Engineer: The site on our target, arsenate reductase from Rhodobacterales, centers on a cysteine in a loop just before a helix. Here are the sequences we start from, each numbered straight along its chain.
Target: MIIYGLKTCDTCRKAAKALPGAVLRDVREAAVPQPILRAAHQQFGAALVNTRSTTWRTIPEDSRGGDPLELIAQYPAVMKRPLIDAGGTFYLGWGKDVQAALL
Starting nanobody: QVQLQESGGGLVQPGGSLRLSCAASGRSVSDDIMSWFRQAPGKEREFVAVAFDYRGRTFYADSVQGRFTVSRDDAKNTVYLQMNSLKPEDTAVYYCAIEDLRSSDENNEYWGQGTQVTVSA

Folding the sequences together gives this model.
């Protein structure tokens, strides 16, 4: 079980502590592998990206319509967190529905 | 929560310099993304400069590249914008912002109230 997020993120750390054997991977230190990111984007679509963030606003307007996978690779903080890979089943966030499924 | 206090705005002649400050309180912001935006009357708020992380990565809007410098003093919990070679086109309210990287919420940005910069002959 791999948790993609930030080591600074309180929610990501809570998820990692609550899930036995989970590894928290900081996406600013090592990018989400492209096959994983593609599969997550197929499942979550636009919900994977936080377009309300100031990081999103730093992206040039002409580039915002580009490939969201490339944007996440260049600007990791725009990916919503945590992204949880539970043996090939993906979860996004740490809401009650995600906790009910995994705990 | 974090609160942001901006200062250093004012009236300056073309070619002059100003240094804006944004002091954060409530918690350390050393792990956050810190940025400057500006808004001229009748226009949308636009990006100026960002200090992405502790490694000193910065990025600037084309219109200010080479004239403005963003910097951080994490010991003072403060971000600065040094503005040189100011032009009348730089006249705007300047806003400091942070993106809270400890949070997973979509609403993880915090803004100051802004400081006026006026560049006129």

Analyst: That cysteine is C9 of the target. Around it lie T8, D10 and T11, then a polar stretch from N50 to T58, with positive charge from R28, R52, R57, K80 and R81. The binder covers this mainly with CDR3, helped by CDR2 and a few framework aromatics. Structures and binding changes here are all computed; none has been checked by measurement.

Engineer: The first mutant pairs D to E at position 105 with E to D at position 109, both in CDR3. Does it bind more tightly or more loosely than the starting design?

Analyst: Binder D105 only grazes target N50, while E109 rests on T54 and forms a salt bridge with R57. The mutant is predicted to bind more tightly, so it becomes the incumbent. E105 still grazes N50; D109 keeps T54 but loses the salt bridge. The contacts don't explain the gain.

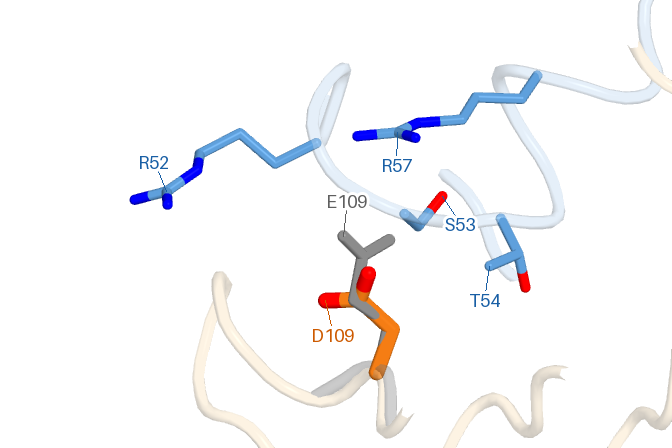
E to D at position 109, with the old side chain in gray, the new one in orange and target residues R52, S53, T54 and R57 in blue. The close-ups each come from a single predicted structure, whose polar contacts are dashed; the description keeps to bonds found in a majority of the models.

Engineer: Next, E to L at position 99 and S to V at position 103, also in CDR3. Does the binder's hold weaken?

Analyst: E99's side chain hydrogen-bonds to T54 and T55 of the target, and S103's backbone to R81. Yes, the predicted hold drops, and by a lot; the incumbent stays. The model finds no reliable placement for this mutant. Leucine can't replace glutamate's hydrogen bonds, which may be part of the reason.

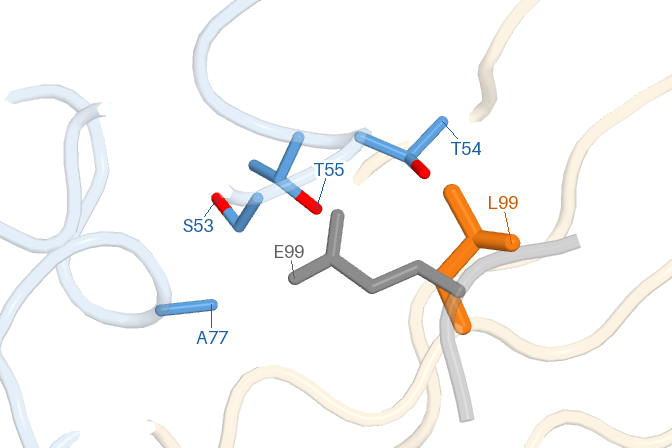
E to L at position 99, near target residues S53, T54, T55 and A77.

Engineer: Now three mutations: D to S at position 31 in CDR1, F to Y at position 52 in CDR2, and N to D at position 107 in CDR3. Up, down or flat?

Analyst: D31 sits against target T8, F52 gives R28 a backbone hydrogen bond, and N107 brushes R52. Predicted binding goes up, and this mutant is the new incumbent. S31 stays on T8. Y52 keeps its backbone bond, spreads over R28, Y75, P76 and A77, and hydrogen-bonds to A77's backbone. D107 forms a salt bridge with target R52, a likely help, though the three mutations aren't separated.

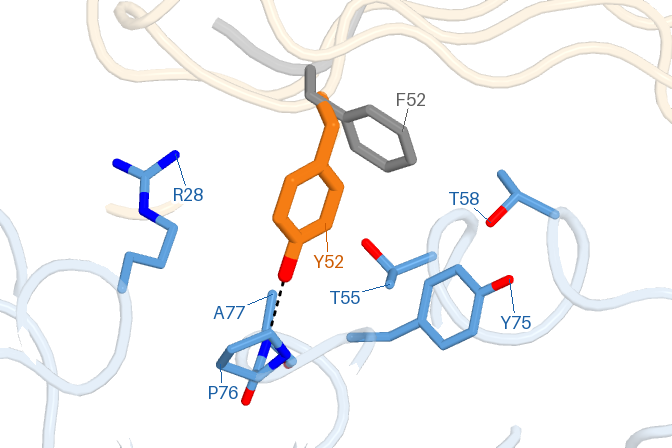
F to Y at position 52, near target residues R28, T55, T58, Y75, P76 and A77.

Engineer: Y to F at position 52, L to Y at position 101 and D to W at position 107. Would that mature affinity?

Analyst: Y52 has the contacts just described, L101 covers target L6 and gives T8 a backbone hydrogen bond, and D107 pairs with R52. No, it is predicted to erode affinity severely, so the incumbent holds. No trustworthy pose emerges. Uncharged tryptophan can't keep the salt bridge to R52, one plausible cost among three mutations.

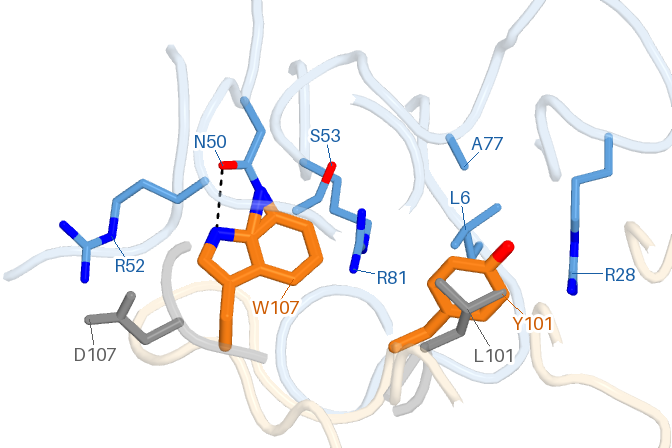
L to Y at position 101 and D to W at position 107, near target residues L6, R28, N50, R52, S53, A77 and R81.

Engineer: Y to L at position 52 with D to G at position 107. Is that likely to hurt the interaction?

Analyst: The old residues are the broad Y52 contact and D107's salt bridge with target R52. Yes, the model expects serious harm, and the incumbent is unchanged. L52 retains just the backbone bond to R28, while G107 meets R52 only backbone to backbone. Binder R55 and E99 pick up small contacts, but E106 loses its backbone bond to N50. Probably the missing aromatic ring and charge both matter.

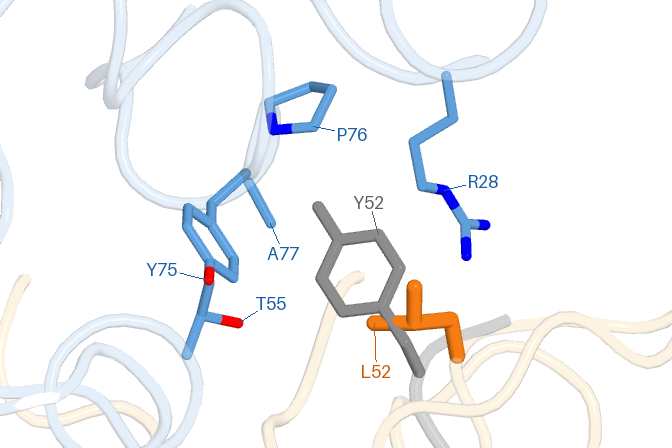
Y to L at position 52, near target residues R28, T55, Y75, P76 and A77.

Engineer: Staying in CDR2: V to I at position 50 and Y to R at position 52. If built, would it beat the incumbent?

Analyst: V50 sits against target T58, and Y52 spans R28 to A77. Probably not; it is predicted to fall plainly short, and we keep the incumbent. I50 still meets T58, but the binder's new R52 finds no lasting partner, and S31 lets go of T8. An arginine near target R28 puts like charges together, a likely penalty.

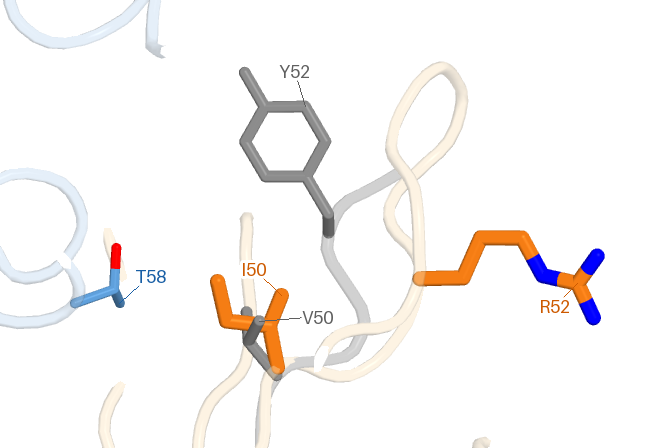
V to I at position 50 and Y to R at position 52, with the old binder laid onto the new pose and target residue T58 shown.

Engineer: Y to F at position 52, E to P at position 106 and D to E at position 109. Tighter or looser?

Analyst: Besides Y52's contacts, E106 touches target N50, R52 and K80, with a salt bridge to K80, and D109 lies on T54. Much looser, by prediction, so the incumbent survives. E109 recovers the salt bridge with R57, yet F52 has no steady contact and P106 keeps only a backbone bond to N50. Proline carries no charge to offer K80, which may outweigh the regained bridge.

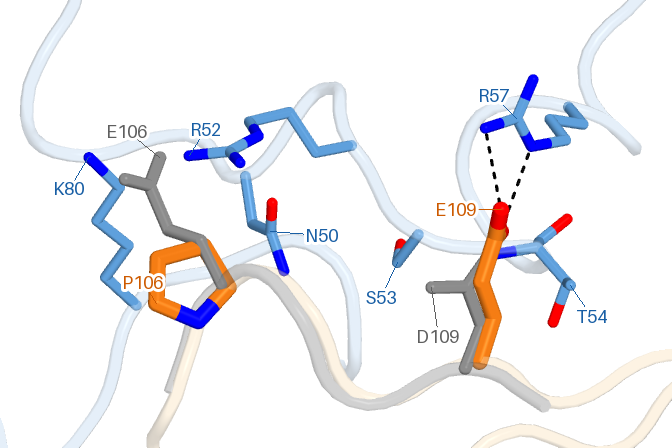
E to P at position 106 and D to E at position 109, near target residues N50, R52, S53, T54, R57 and K80.

Engineer: Y to F at position 54 in CDR2, and L to Y at position 101. Does this reduce the hold?

Analyst: Y54 makes only marginal contact with target R28 and E29; L101 covers L6 and bonds to T8 through its backbone. Yes, the hold is predicted to fall sharply, and the incumbent remains. The mutant has no dependable pose. Tyrosine is bulkier and more polar than leucine, a possible misfit against L6, but the pair isn't separated.

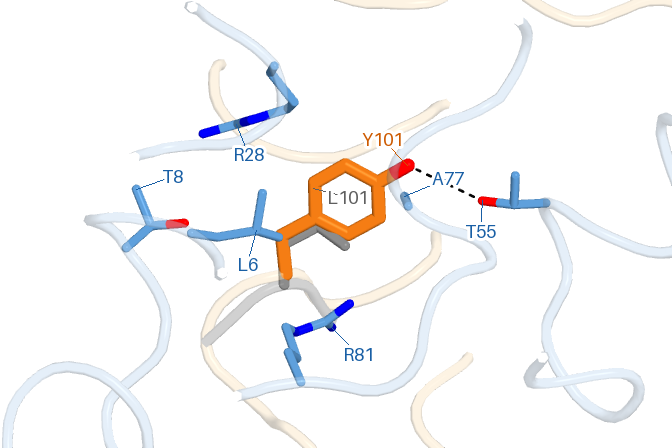
L to Y at position 101, near target residues L6, T8, R28, T55, A77 and R81.

Engineer: D to Y at position 53 and R to D at position 57, both in CDR2. Which way does binding go?

Analyst: D53 leans on target R28, and the binder's R57 barely reaches it. Down, steeply, in the prediction; the incumbent stands. Y53 still meets R28, but D57 touches nothing steadily, and neighboring Y52 loses its backbone bond to R28 and its contact with Y75 and P76. Tyrosine's extra bulk may crowd that neighbor.

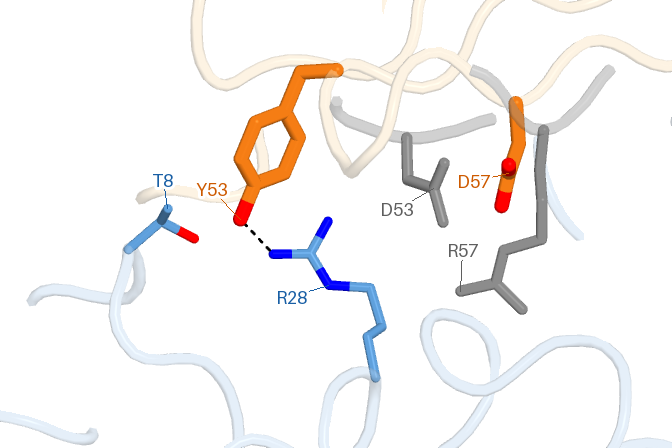
D to Y at position 53 and R to D at position 57, near target residues T8 and R28.

Engineer: S to I at position 35 in CDR1, Y to R at position 52 and S to P at position 104 in CDR3. An affinity-maturing change?

Analyst: S35 lies at the edge of target T54, Y52 has its broad contact, and S104 hydrogen-bonds to T11 while touching R81. No, affinity is predicted to erode heavily, leaving the incumbent in place. The model can't settle on a pose. Proline's side chain can't hydrogen-bond to T11, one possible factor.

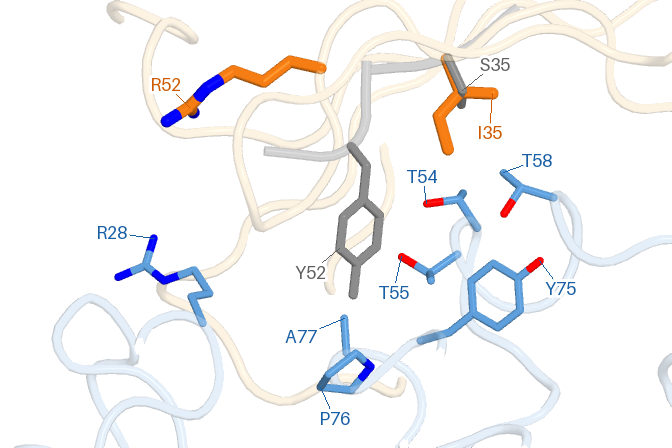
S to I at position 35 and Y to R at position 52, near target residues R28, T54, T55, T58, Y75, P76 and A77.

Engineer: S to N at position 31 and L to G at position 101. Does this probably hurt?

Analyst: S31 touches target T8, and L101 covers L6. Yes, the predicted damage is large, and the incumbent carries on. Again, no pose can be relied on. Glycine has no side chain to cover L6, which likely contributes.

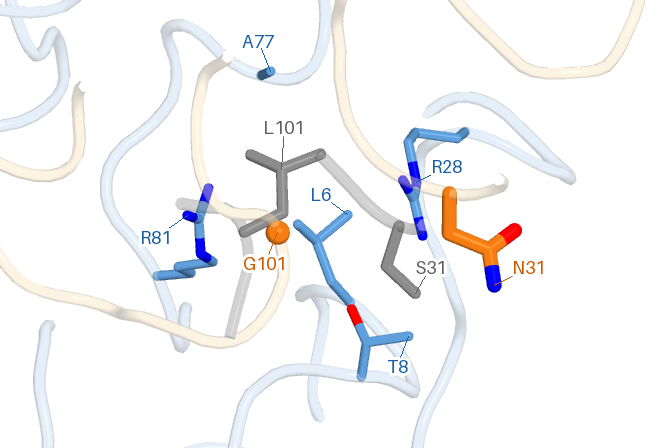
S to N at position 31 and L to G at position 101, near target residues L6, T8, R28, A77 and R81.

Engineer: D to Y at position 53, now with F to M at position 59 in CDR2. Would it beat the incumbent?

Analyst: D53 leans on target R28 and F59 on Y75. Probably not; the prediction is plainly worse, and the incumbent is kept. Y53 still reaches R28, and M59 touches both T58 and Y75. But S31 leaves T8, and Y52 loses Y75 and its backbone bond to R28. Crowding by Y53 could again be the cause.

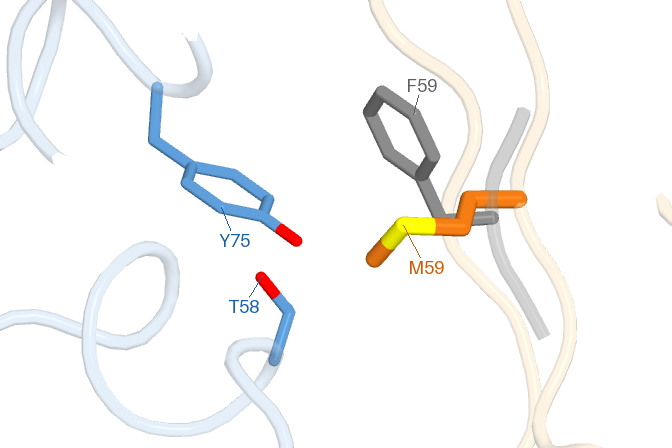
F to M at position 59, near target residues T58 and Y75.

Engineer: L to V at position 101 and D to W at position 109. Tighter or looser than the incumbent?

Analyst: L101 covers target L6 and bonds to T8; D109 rests on T54. Far looser, the model predicts, so the incumbent stays. V101 keeps both contacts. W109 gains S53 and a hydrogen bond to R52's backbone, but framework residues F37 and W111 lose T54. Tryptophan's size may push them aside.

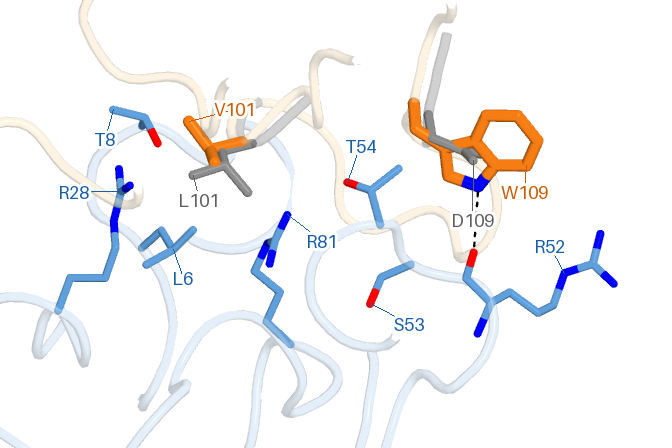
L to V at position 101 and D to W at position 109, near target residues L6, T8, R28, R52, S53, T54 and R81.

Engineer: S to L at position 35, V to Y at position 50 and S to D at position 104. Does the hold suffer?

Analyst: S35 skirts target T54, V50 meets T58, and S104 bonds to T11. Yes, a large predicted loss; the incumbent is retained. No pose is convincing. Leucine and tyrosine are both bulkier than what they replace, so crowding is possible.

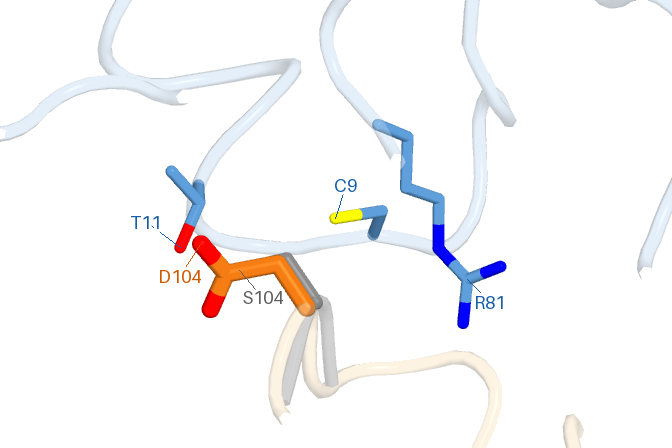
S to D at position 104, near target residues C9, T11 and R81.

Engineer: Y to F at position 52 and Y to K at position 54. Up, down or flat?

Analyst: Y52 has its wide contact from R28 to A77, and Y54 hovers near R28 and E29 of the target. Up, by prediction, and this mutant becomes the incumbent. Yet F52 keeps only Y75 and the backbone bond to R28, K54 has no steady contact, and D53 leaves R28. Fewer contacts with a better result: the model's picture doesn't say why.

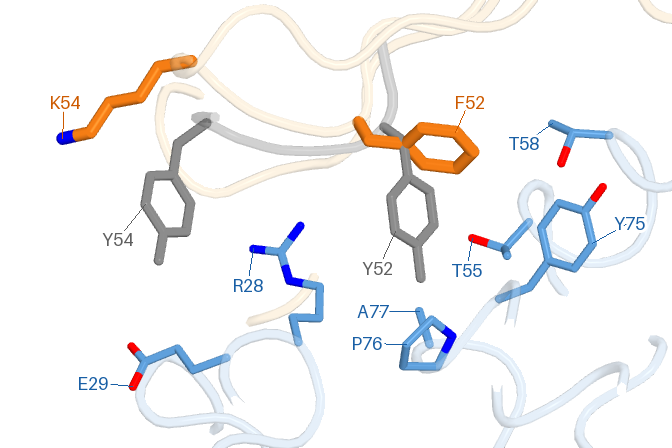
Y to F at position 52 and Y to K at position 54, near target residues R28, E29, T55, T58, Y75, P76 and A77.

Engineer: Three in CDR3: E to D at position 99, D to T at position 100 and S to R at position 104. Does that mature affinity?

Analyst: E99 bonds to target T54 and T55, D100 just reaches R81, and S104 bonds to T11 beside R81. No, it is predicted to erode affinity badly, and the incumbent stays. The pose is unreliable. Arginine at position 104 would bring like charge to target R81, a likely problem.

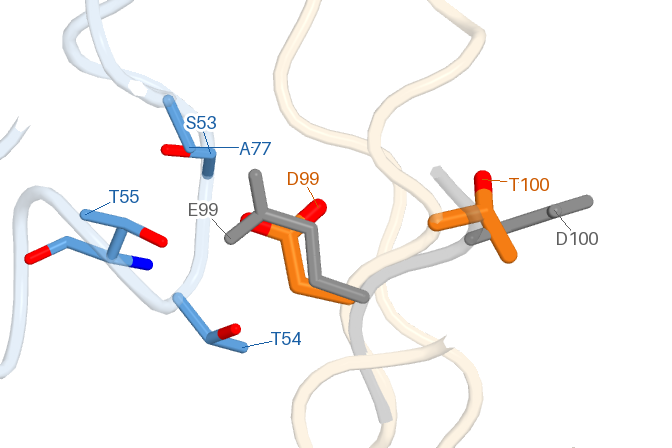
E to D at position 99 and D to T at position 100, with the mutant laid onto the earlier design's pose near target residues S53, T54, T55 and A77.

Engineer: So which design finishes on top?

Analyst: The one carrying F52 and K54. It is predicted to bind far better than the start, with moderate confidence in its interface. Position 52 is back to its original phenylalanine, so the net mutations are D31S, Y54K, D105E, N107D and E109D.
Final nanobody: QVQLQESGGGLVQPGGSLRLSCAASGRSVSSDIMSWFRQAPGKEREFVAVAFDKRGRTFYADSVQGRFTVSRDDAKNTVYLQMNSLKPEDTAVYYCAIEDLRSSEEDNDYWGQGTQVTVSA

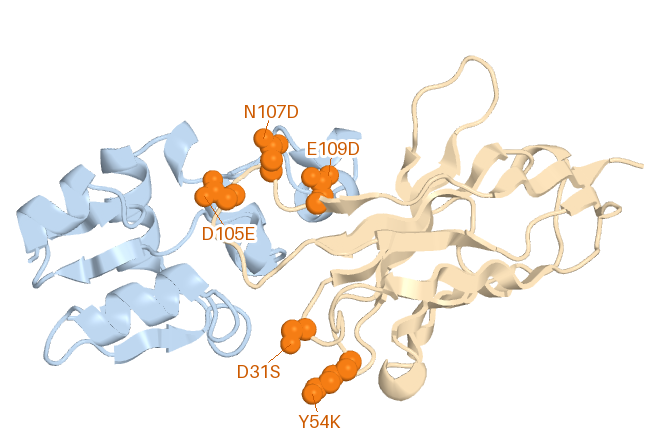
The whole final complex, with the target in pale blue, the binder in pale orange and side chains that differ from the start as orange spheres.

Engineer: What does this target want from a binder?

Analyst: The predictions favor acids facing its positive charges: E106 for K80 and D107 for target R52. At position 109, the shorter aspartate is in every improved design, even without a salt bridge to R57. Keep E99 for T54 and T55, a compact hydrophobic residue at position 101 for L6, and small, polar S104 for T11. Position 52 suits an aromatic: tyrosine and phenylalanine both appear in improved designs, leucine and arginine only in losing ones. V50, F37, F47 and W111 supply the remaining hydrophobic contact. Avoid bulk at positions 35, 53 and 109, and added positive charge at positions 52 and 104. Because mutations always came in groups, these are leanings; no single swap is proven.